# Design review: a helical minibinder against a bacterial metal-binding protein

The target is a metal-binding protein from bacteria, and the sequence used here may be only one domain of it. The binder is a 73-residue minibinder.

Target sequence: MGSDTESRMTYRQQLARLTREAKRLGATSAAIILSEDIQVKDNLAALCNGDYTCPNYGLAASCPPYVKGPVEFRKWQAESKYSVTVKIEVPASAMFSDERKEVMQLLHQIVAAVEQKAVEAGFVKSKAFAGGSCKELFCEDQEACCVVAENKTCRHIEVARPSMSGFGIDVTRLMQSCGWSAPKAEQSNVSDQNATSWVAGLILLA

Starting design: DRERRKLLRFLRTFLKIFAFQPARDPDAPGFDLEFLLELVARRSKNLSPKAARRLARRAIREYEKIARRRRRR

Predicted complex (target, then binder):
């Protein structure tokens, strides 16, 4: 009766603090899910191999081929009970304009900060995932990723995180598991002031 | 300079996102100078403290103007 129930309640308090931090930093929604429920599909990771499906291939240490994809994620997933999922809802126009980079930069910043808070709370093996290439978002003015080219510490280690897409994470199913099934607006909807889009991130807690 | 312009664009986009989300958690704190300085510090260590505070105060004023207009409606 006692210890398992009491431990679960303790973790719930810690998890609630992490979701509140995500929202404080700019997430529209944040939720806790079971890490085992995250669906990982090899065919989704395969879309990030080669130049024709993933424009960021080979550009940063956080991208293929330098990440091992679904196999590596499943290893980490097996050691994680709970994850934090975050969503940022934005006007559709932001995603089809130069503002998209700032939206994705904010996503990286949120998941990295939640990861840091998780580590400070005792989840020392936590790993955060965002969207979009950190090379494009933070190192646009640099010829090469210094981790890849020079084997140095990342210039933006406090904020830059790998993309979920390189690991085969099924983001659509992830959103569904949180009850967040809102469709993404298409470019044809940009003129609609009420049209919405979104970006998502994930923090494995371990 | 160039870094300052990038940070200003980031803060403007953040304000747009924040203002777009009317269904935010009522228990989530609003943003203030310290919060915006935290956002800037995570993005750049090269910006002077004076410039960072100026950008953050500008962002707060822009948000407050938006909030005042919403109250009058």

The starting design laid its first two helices across the target. Along helix 1, binder Lys6, Arg9 and Lys16 formed salt bridges with the target's Asp141, Glu102 and Glu99. Between them, binder Phe10 and Phe14 packed on target Leu106, and further along binder Ile17 and Phe20 reached the strand residues around target Val90. On helix 2, binder Phe35 packed on the target's Arg24 and Leu25, binder Glu38 paired with target Arg24, and binder Arg42 and Arg43 lay over target Gln109.

The structures are models, and every effect reported below rests on an interface score from a structure prediction model, not on a measurement. Whether any of these designs binds in reality is unknown. Each candidate was compared with the parent, meaning the best design up to that point.

## Both helices over the charged surface

Note on the first candidate, T13P/F35Y/E38Q: predicted binding went down, by a large margin. In the parent, binder Thr13 packed on target Glu102, Phe35 on target Arg24 and Leu25, and Glu38 made a salt bridge to target Arg24 while sitting close to the like-charged Glu21. The variant could not be placed reliably on the target, so its new contacts cannot be read. Proline tends to disrupt a helix, which may have contributed at position 13, but the three substitutions were not separated. The starting design remained the parent.

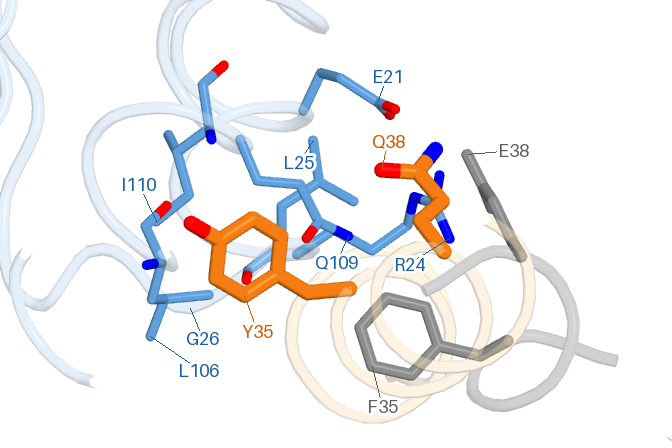
F35Y and E38Q laid onto the earlier design's pose, with old side chains gray, new ones orange and target residues, including Glu21, Arg24 and Leu25, blue. These views use one predicted model apiece and draw its polar contacts as dashes; only those that persist from model to model count as bonds in the text.

The next candidate, R9Y/F14M/R24Y, was predicted to be destabilizing for binding. Binder Arg9 had packed on target Glu102 and formed a salt bridge with it, Phe14 had packed on target Leu106, and the side chain of binder Arg24 had hydrogen-bonded to the backbone of target Lys23. The model gave no trustworthy placement for the replacements. Tyrosine at position 9 has no positive charge to offer Glu102, a likely part of the cost, though the shares of the other two changes are unknown. The parent was kept.

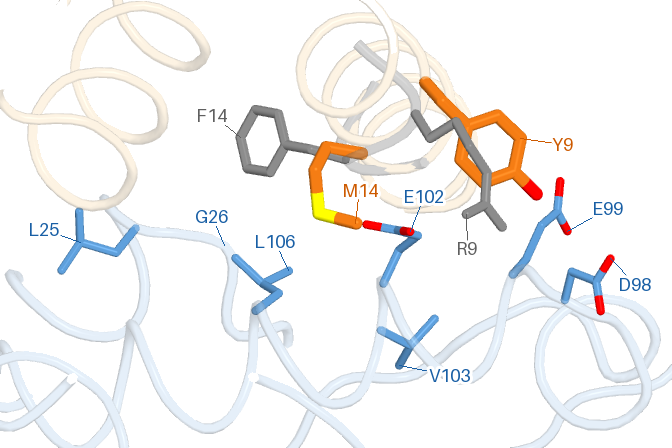
Close-up of R9Y and F14M, with target residues including Glu99, Glu102, Val103 and Leu106.

Our calculations indicated that R2W/P29Y/E38D disfavored complex formation with the target. Binder Arg2 had only a marginal contact with target Asp141, Pro29 in the loop packed on target Arg24, and Glu38 held its salt bridge to that same arginine. Again the variant's pose was too uncertain to show what replaced these contacts. Aspartate keeps the charge of glutamate on a shorter side chain, so it may have reached target Arg24 less well, but the loss cannot be assigned to one position. The parent did not change.

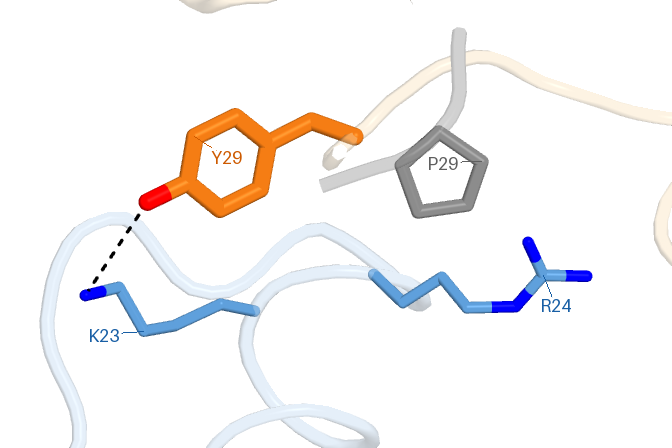
Close-up of P29Y beside target Lys23 and Arg24.

## The first helix along Glu99 to Gln109

The modelled complex between the target and the R2K/F10Y variant bound less tightly than the parent. Both changes are mild: lysine keeps the positive charge near target Asp141, and tyrosine keeps the aromatic ring that binder Phe10 had packed on target Gln105 and Leu106. With no dependable pose for the variant, the contacts do not explain the drop. The parent stayed in place.

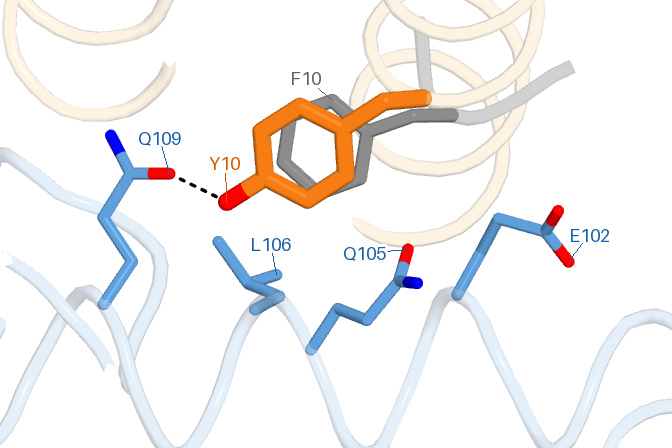
Close-up of F10Y, with target Glu102, Gln105, Leu106 and Gln109.

After F10T/T13Y/K16H, the binder was predicted to hold on to the target far more loosely than the parent did. The parent had Phe10 packed on target Gln105 and Leu106, Thr13 packed on target Glu102, and Lys16 both packed on target Glu99 and salt-bridged to it. The new arrangement could not be resolved with confidence. Histidine is usually less positively charged than lysine, so a weaker match to Glu99 is one plausible contributor among three. None of these substitutions was carried forward.

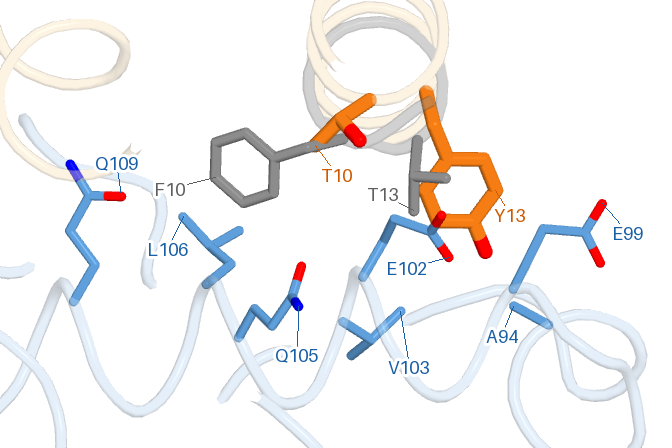
Close-up of F10T and T13Y, with target residues including Glu99, Glu102, Gln105 and Leu106.

## The second helix at Arg24, and the turn

Note on F35T, a single substitution: predicted binding went up, by a large margin. Binder Phe35 had packed on the target's Arg24 and Leu25; Thr35 instead hydrogen-bonded to Arg24. Nearby, binder Arg42 gained a salt bridge to target Glu158 but lost its packing on target Gln109, while binder Arg43 gained a hydrogen bond to Gln109 and packing on target Val159. A small polar side chain probably suits this spot beside a charged arginine better than a large hydrophobic ring. F35T became part of the parent.

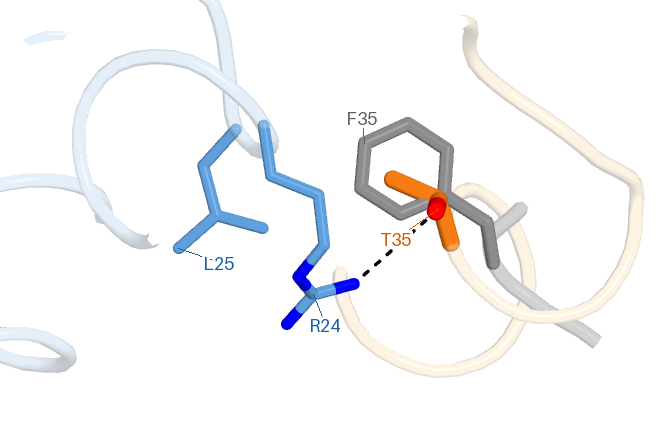
Close-up of F35T beside target Arg24 and Leu25.

The candidate I17V/P22K/R24I was predicted to be stabilizing for binding. In the new parent, binder Ile17 packed on target Val90, Val103 and Leu106, Pro22 had no steady contact, and binder Arg24 made a salt bridge to target Glu89. Val17 kept only Leu106, Lys22 still touched nothing steadily, and Ile24 made just a marginal contact with Glu89. Elsewhere, binder Thr13 gained packing on target Val103 and binder Leu39 on target Gln109. The direct contacts mostly shrank, so they do not explain the gain, and no single change can be credited. All three were carried forward.

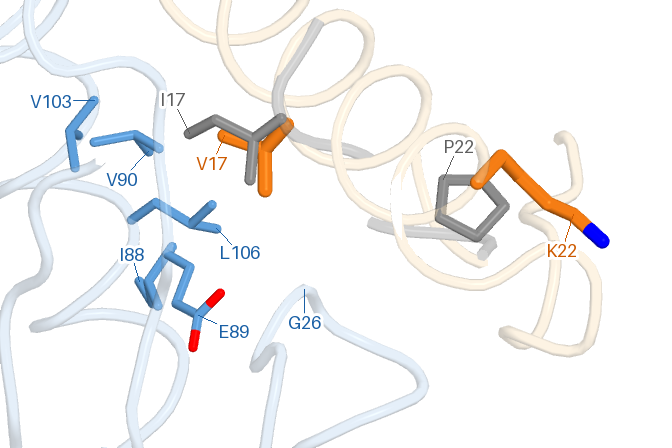
Close-up of I17V and P22K, with target residues including Ile88, Val90, Val103 and Leu106.

Our calculations indicated that D25N was neutral toward complex formation with the target. Neither Asp25 in the parent nor Asn25 in the variant had a steady contact with the target. That probably explains why removing the charge made little difference. The parent kept Asp25.

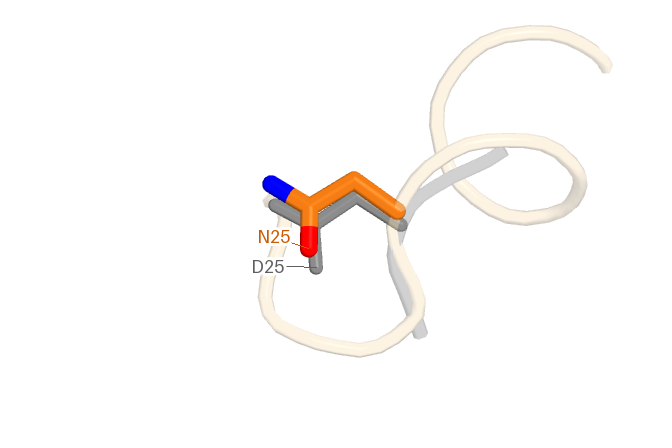
Close-up of D25N, with no target residue close enough to be drawn.

## The end of helix 1 at the Glu89 to Pro91 strand

The modelled complex between the target and the Q21S variant bound about as tightly as the parent. Binder Gln21 had used its side chain to hydrogen-bond to the backbone of target Gly26 and also to target Thr28; the shorter Ser21 kept only a faint contact with Thr28. Meanwhile binder Phe18 gained packing on target Arg24, binder Ile24 on target Glu89, and binder Pro29 on target Lys23. These small gains may have offset the lost hydrogen bonds. The parent retained Gln21.

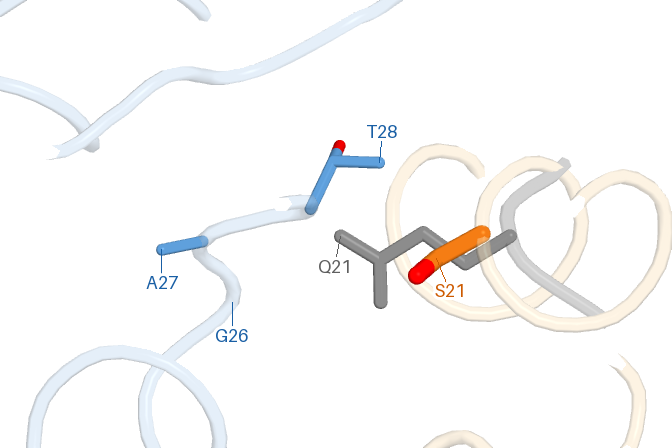
Close-up of Q21S, with target Gly26, Ala27 and Thr28.

After F20Y/I24A, the binder was predicted to hold on to the target about as tightly as the parent did. Binder Phe20 had packed on target Glu89, Val90, Pro91 and Thr196, and Tyr20 kept all but Thr196. Ala24 lost the marginal contact that Ile24 had with Glu89. Keeping an aromatic ring at position 20 probably preserved most of what mattered there. Neither substitution was adopted.

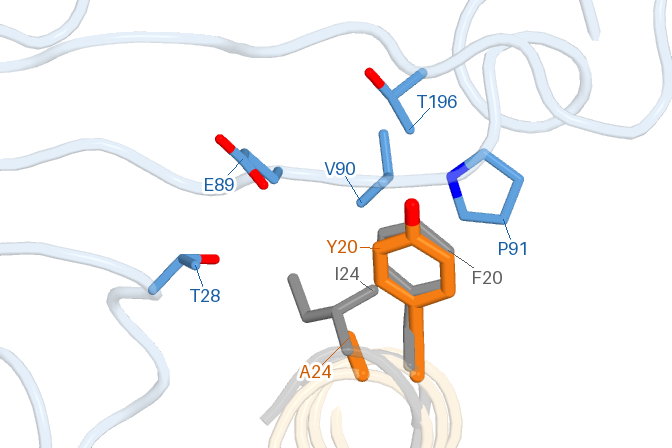
Close-up of F20Y and I24A, with target residues including Glu89, Val90, Pro91 and Thr196.

Note on F20N/Q21S/L39Y: predicted binding went down, by a large margin. Besides the contacts of Phe20 and Gln21 just described, the parent had binder Leu39 packed on target Gln109 and hydrogen-bonded to it through its own backbone. The variant's pose was not clear enough to compare. Q21S alone had been neutral, so the loss more likely involves F20N, L39Y or the combination; asparagine is a small, polar stand-in for an aromatic ring that packed on Val90 and Pro91. The parent was unchanged.

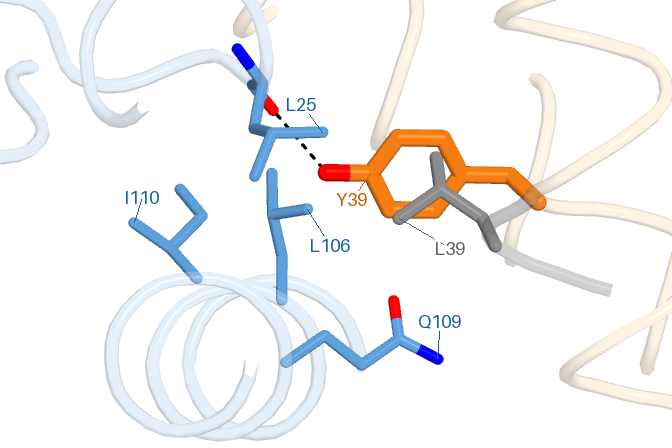
Close-up of L39Y, with target Leu25, Leu106, Gln109 and Ile110.

## The Glu102 to Leu106 face and Arg43

The candidate T13N/V17L was predicted to be destabilizing for binding. Binder Thr13 had packed on target Glu102 and Val103; Asn13 packed on target Glu99 and Glu102 and added a hydrogen bond to Glu102. Val17 had packed on target Leu106, whereas the larger Leu17 packed on target Ile88 instead. The lost hydrophobic contacts with Val103 and Leu106 may have outweighed the new hydrogen bond, though the two changes were not tested apart. The parent kept Thr13 and Val17.

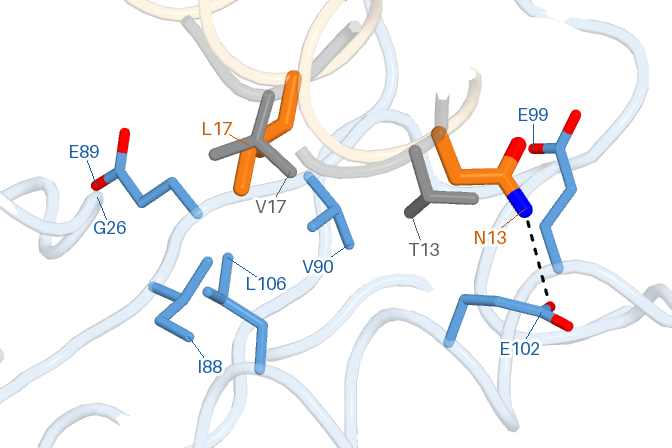
Close-up of T13N and V17L, with target residues including Ile88, Glu99, Glu102 and Leu106.

Our calculations indicated that F20D/R43N strongly disfavored complex formation with the target. Phe20 had its packing along the strand, and binder Arg43 hydrogen-bonded to target Gln105 and Gln109 while packing on Gln109, Phe138 and Val159. No reliable pose emerged for the variant. Aspartate puts a negative charge where a hydrophobic ring had packed, close to target Glu89, which plausibly hurt; the share due to R43N is unknown. The parent stood.

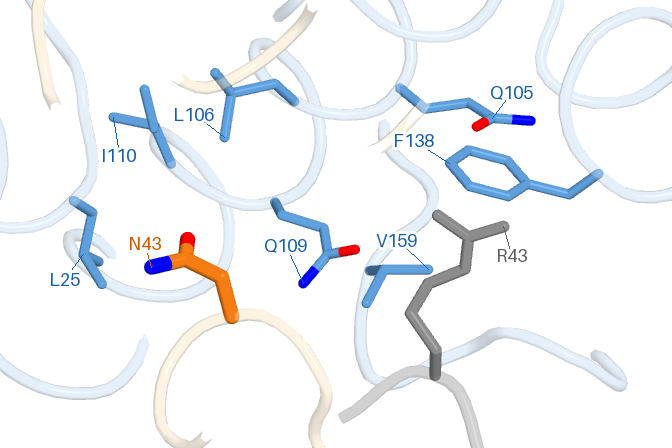
R43N laid onto the earlier design's pose, with target residues including Gln105, Gln109, Phe138 and Val159.

The modelled complex between the target and the F10E/I24R variant bound more tightly than the parent. Binder Phe10 had packed on target Gln105, Leu106 and Gln109; Glu10 packed on target Glu102 and Gln105 and hydrogen-bonded to Gln105. Arg24 replaced the marginal contact of Ile24 with a salt bridge to target Glu89. Binder Phe14 also gained packing on Glu102, and binder Arg42 gained a hydrogen bond to and packing on Gln109, while binder Thr13 lost Val103 and binder Arg43 lost its hydrogen bonds to Gln105 and Gln109. The opposite charges of Arg24 and Glu89 may have helped, but the pair was not split. Both substitutions were carried forward.

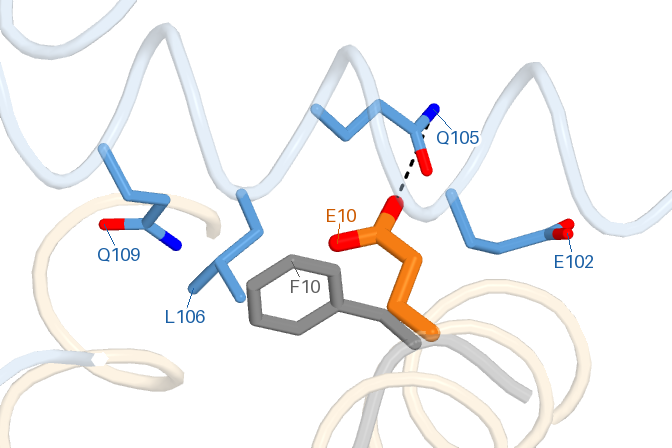
Close-up of F10E, with target Glu102, Gln105, Leu106 and Gln109.

After R43I, the binder was predicted to hold on to the target more loosely than the parent did. Binder Arg43 had packed on target Phe138, and Ile43 managed only a marginal contact with target Gln109. Binder Arg42 lost its hydrogen bond to Gln109 and its packing on target Glu158 and Val159. New contacts from binder Lys16 to Glu99, Thr35 to Leu25 and Lys45 to Glu158 did not make up the difference. The shorter isoleucine probably could not replace arginine's reach to Phe138. Arg43 was retained.

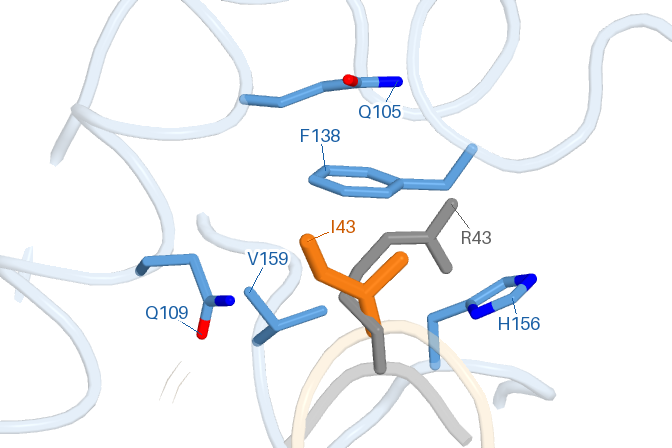
Close-up of R43I, with target residues including Gln105, Gln109, Phe138 and Val159.

## The resulting design

The best design overall was the F10E/I24R candidate, predicted to bind far better than the starting design. It differs from the start by F10E, I17V, P22K and F35T; position 24 returned to its original arginine.

Final design: DRERRKLLRELRTFLKVFAFQKARDPDAPGFDLETLLELVARRSKNLSPKAARRLARRAIREYEKIARRRRRR

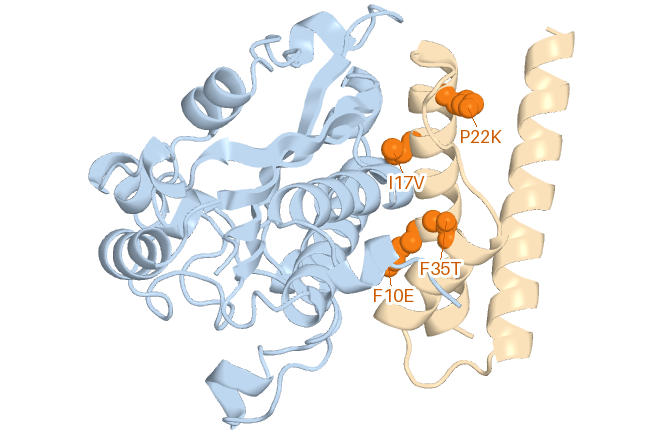
The whole final complex, with the target pale blue, the binder pale orange and the side chains that differ from the start shown as orange spheres.

## What this target wants from a binder

The predictions favor a positively charged helix 1 against the target's acidic residues: Arg2 and Lys6 at Asp141, Arg9 at Glu102 and Lys16 at Glu99. Replacements at 2, 9 and 16 appeared only in losing combinations, and Lys6 was never varied, so this rests partly on the contacts. Position 10 accepted glutamate beside Gln105, though only alongside Arg24. Position 24 is less settled, since isoleucine and arginine each arrived in an improved combination.

Position 20 favors an aromatic side chain against Val90 and Pro91: tyrosine was tolerated, while asparagine and aspartate came with large losses in combinations. Valine at 17 fits the better designs, and leucine there is doubtful. Thr13 is best left alone, as proline, tyrosine and asparagine all appeared in weaker candidates.

On helix 2, the clearest lessons come from single substitutions: a small polar threonine at 35 beside target Arg24, and a long arginine at 43 reaching Phe138. Glu38, paired with target Arg24, and Leu39, at Gln109, are sensible to keep, though their replacements were never tested alone. Positions 21 and 25 tolerated the single changes tried, which leaves them freer for other needs.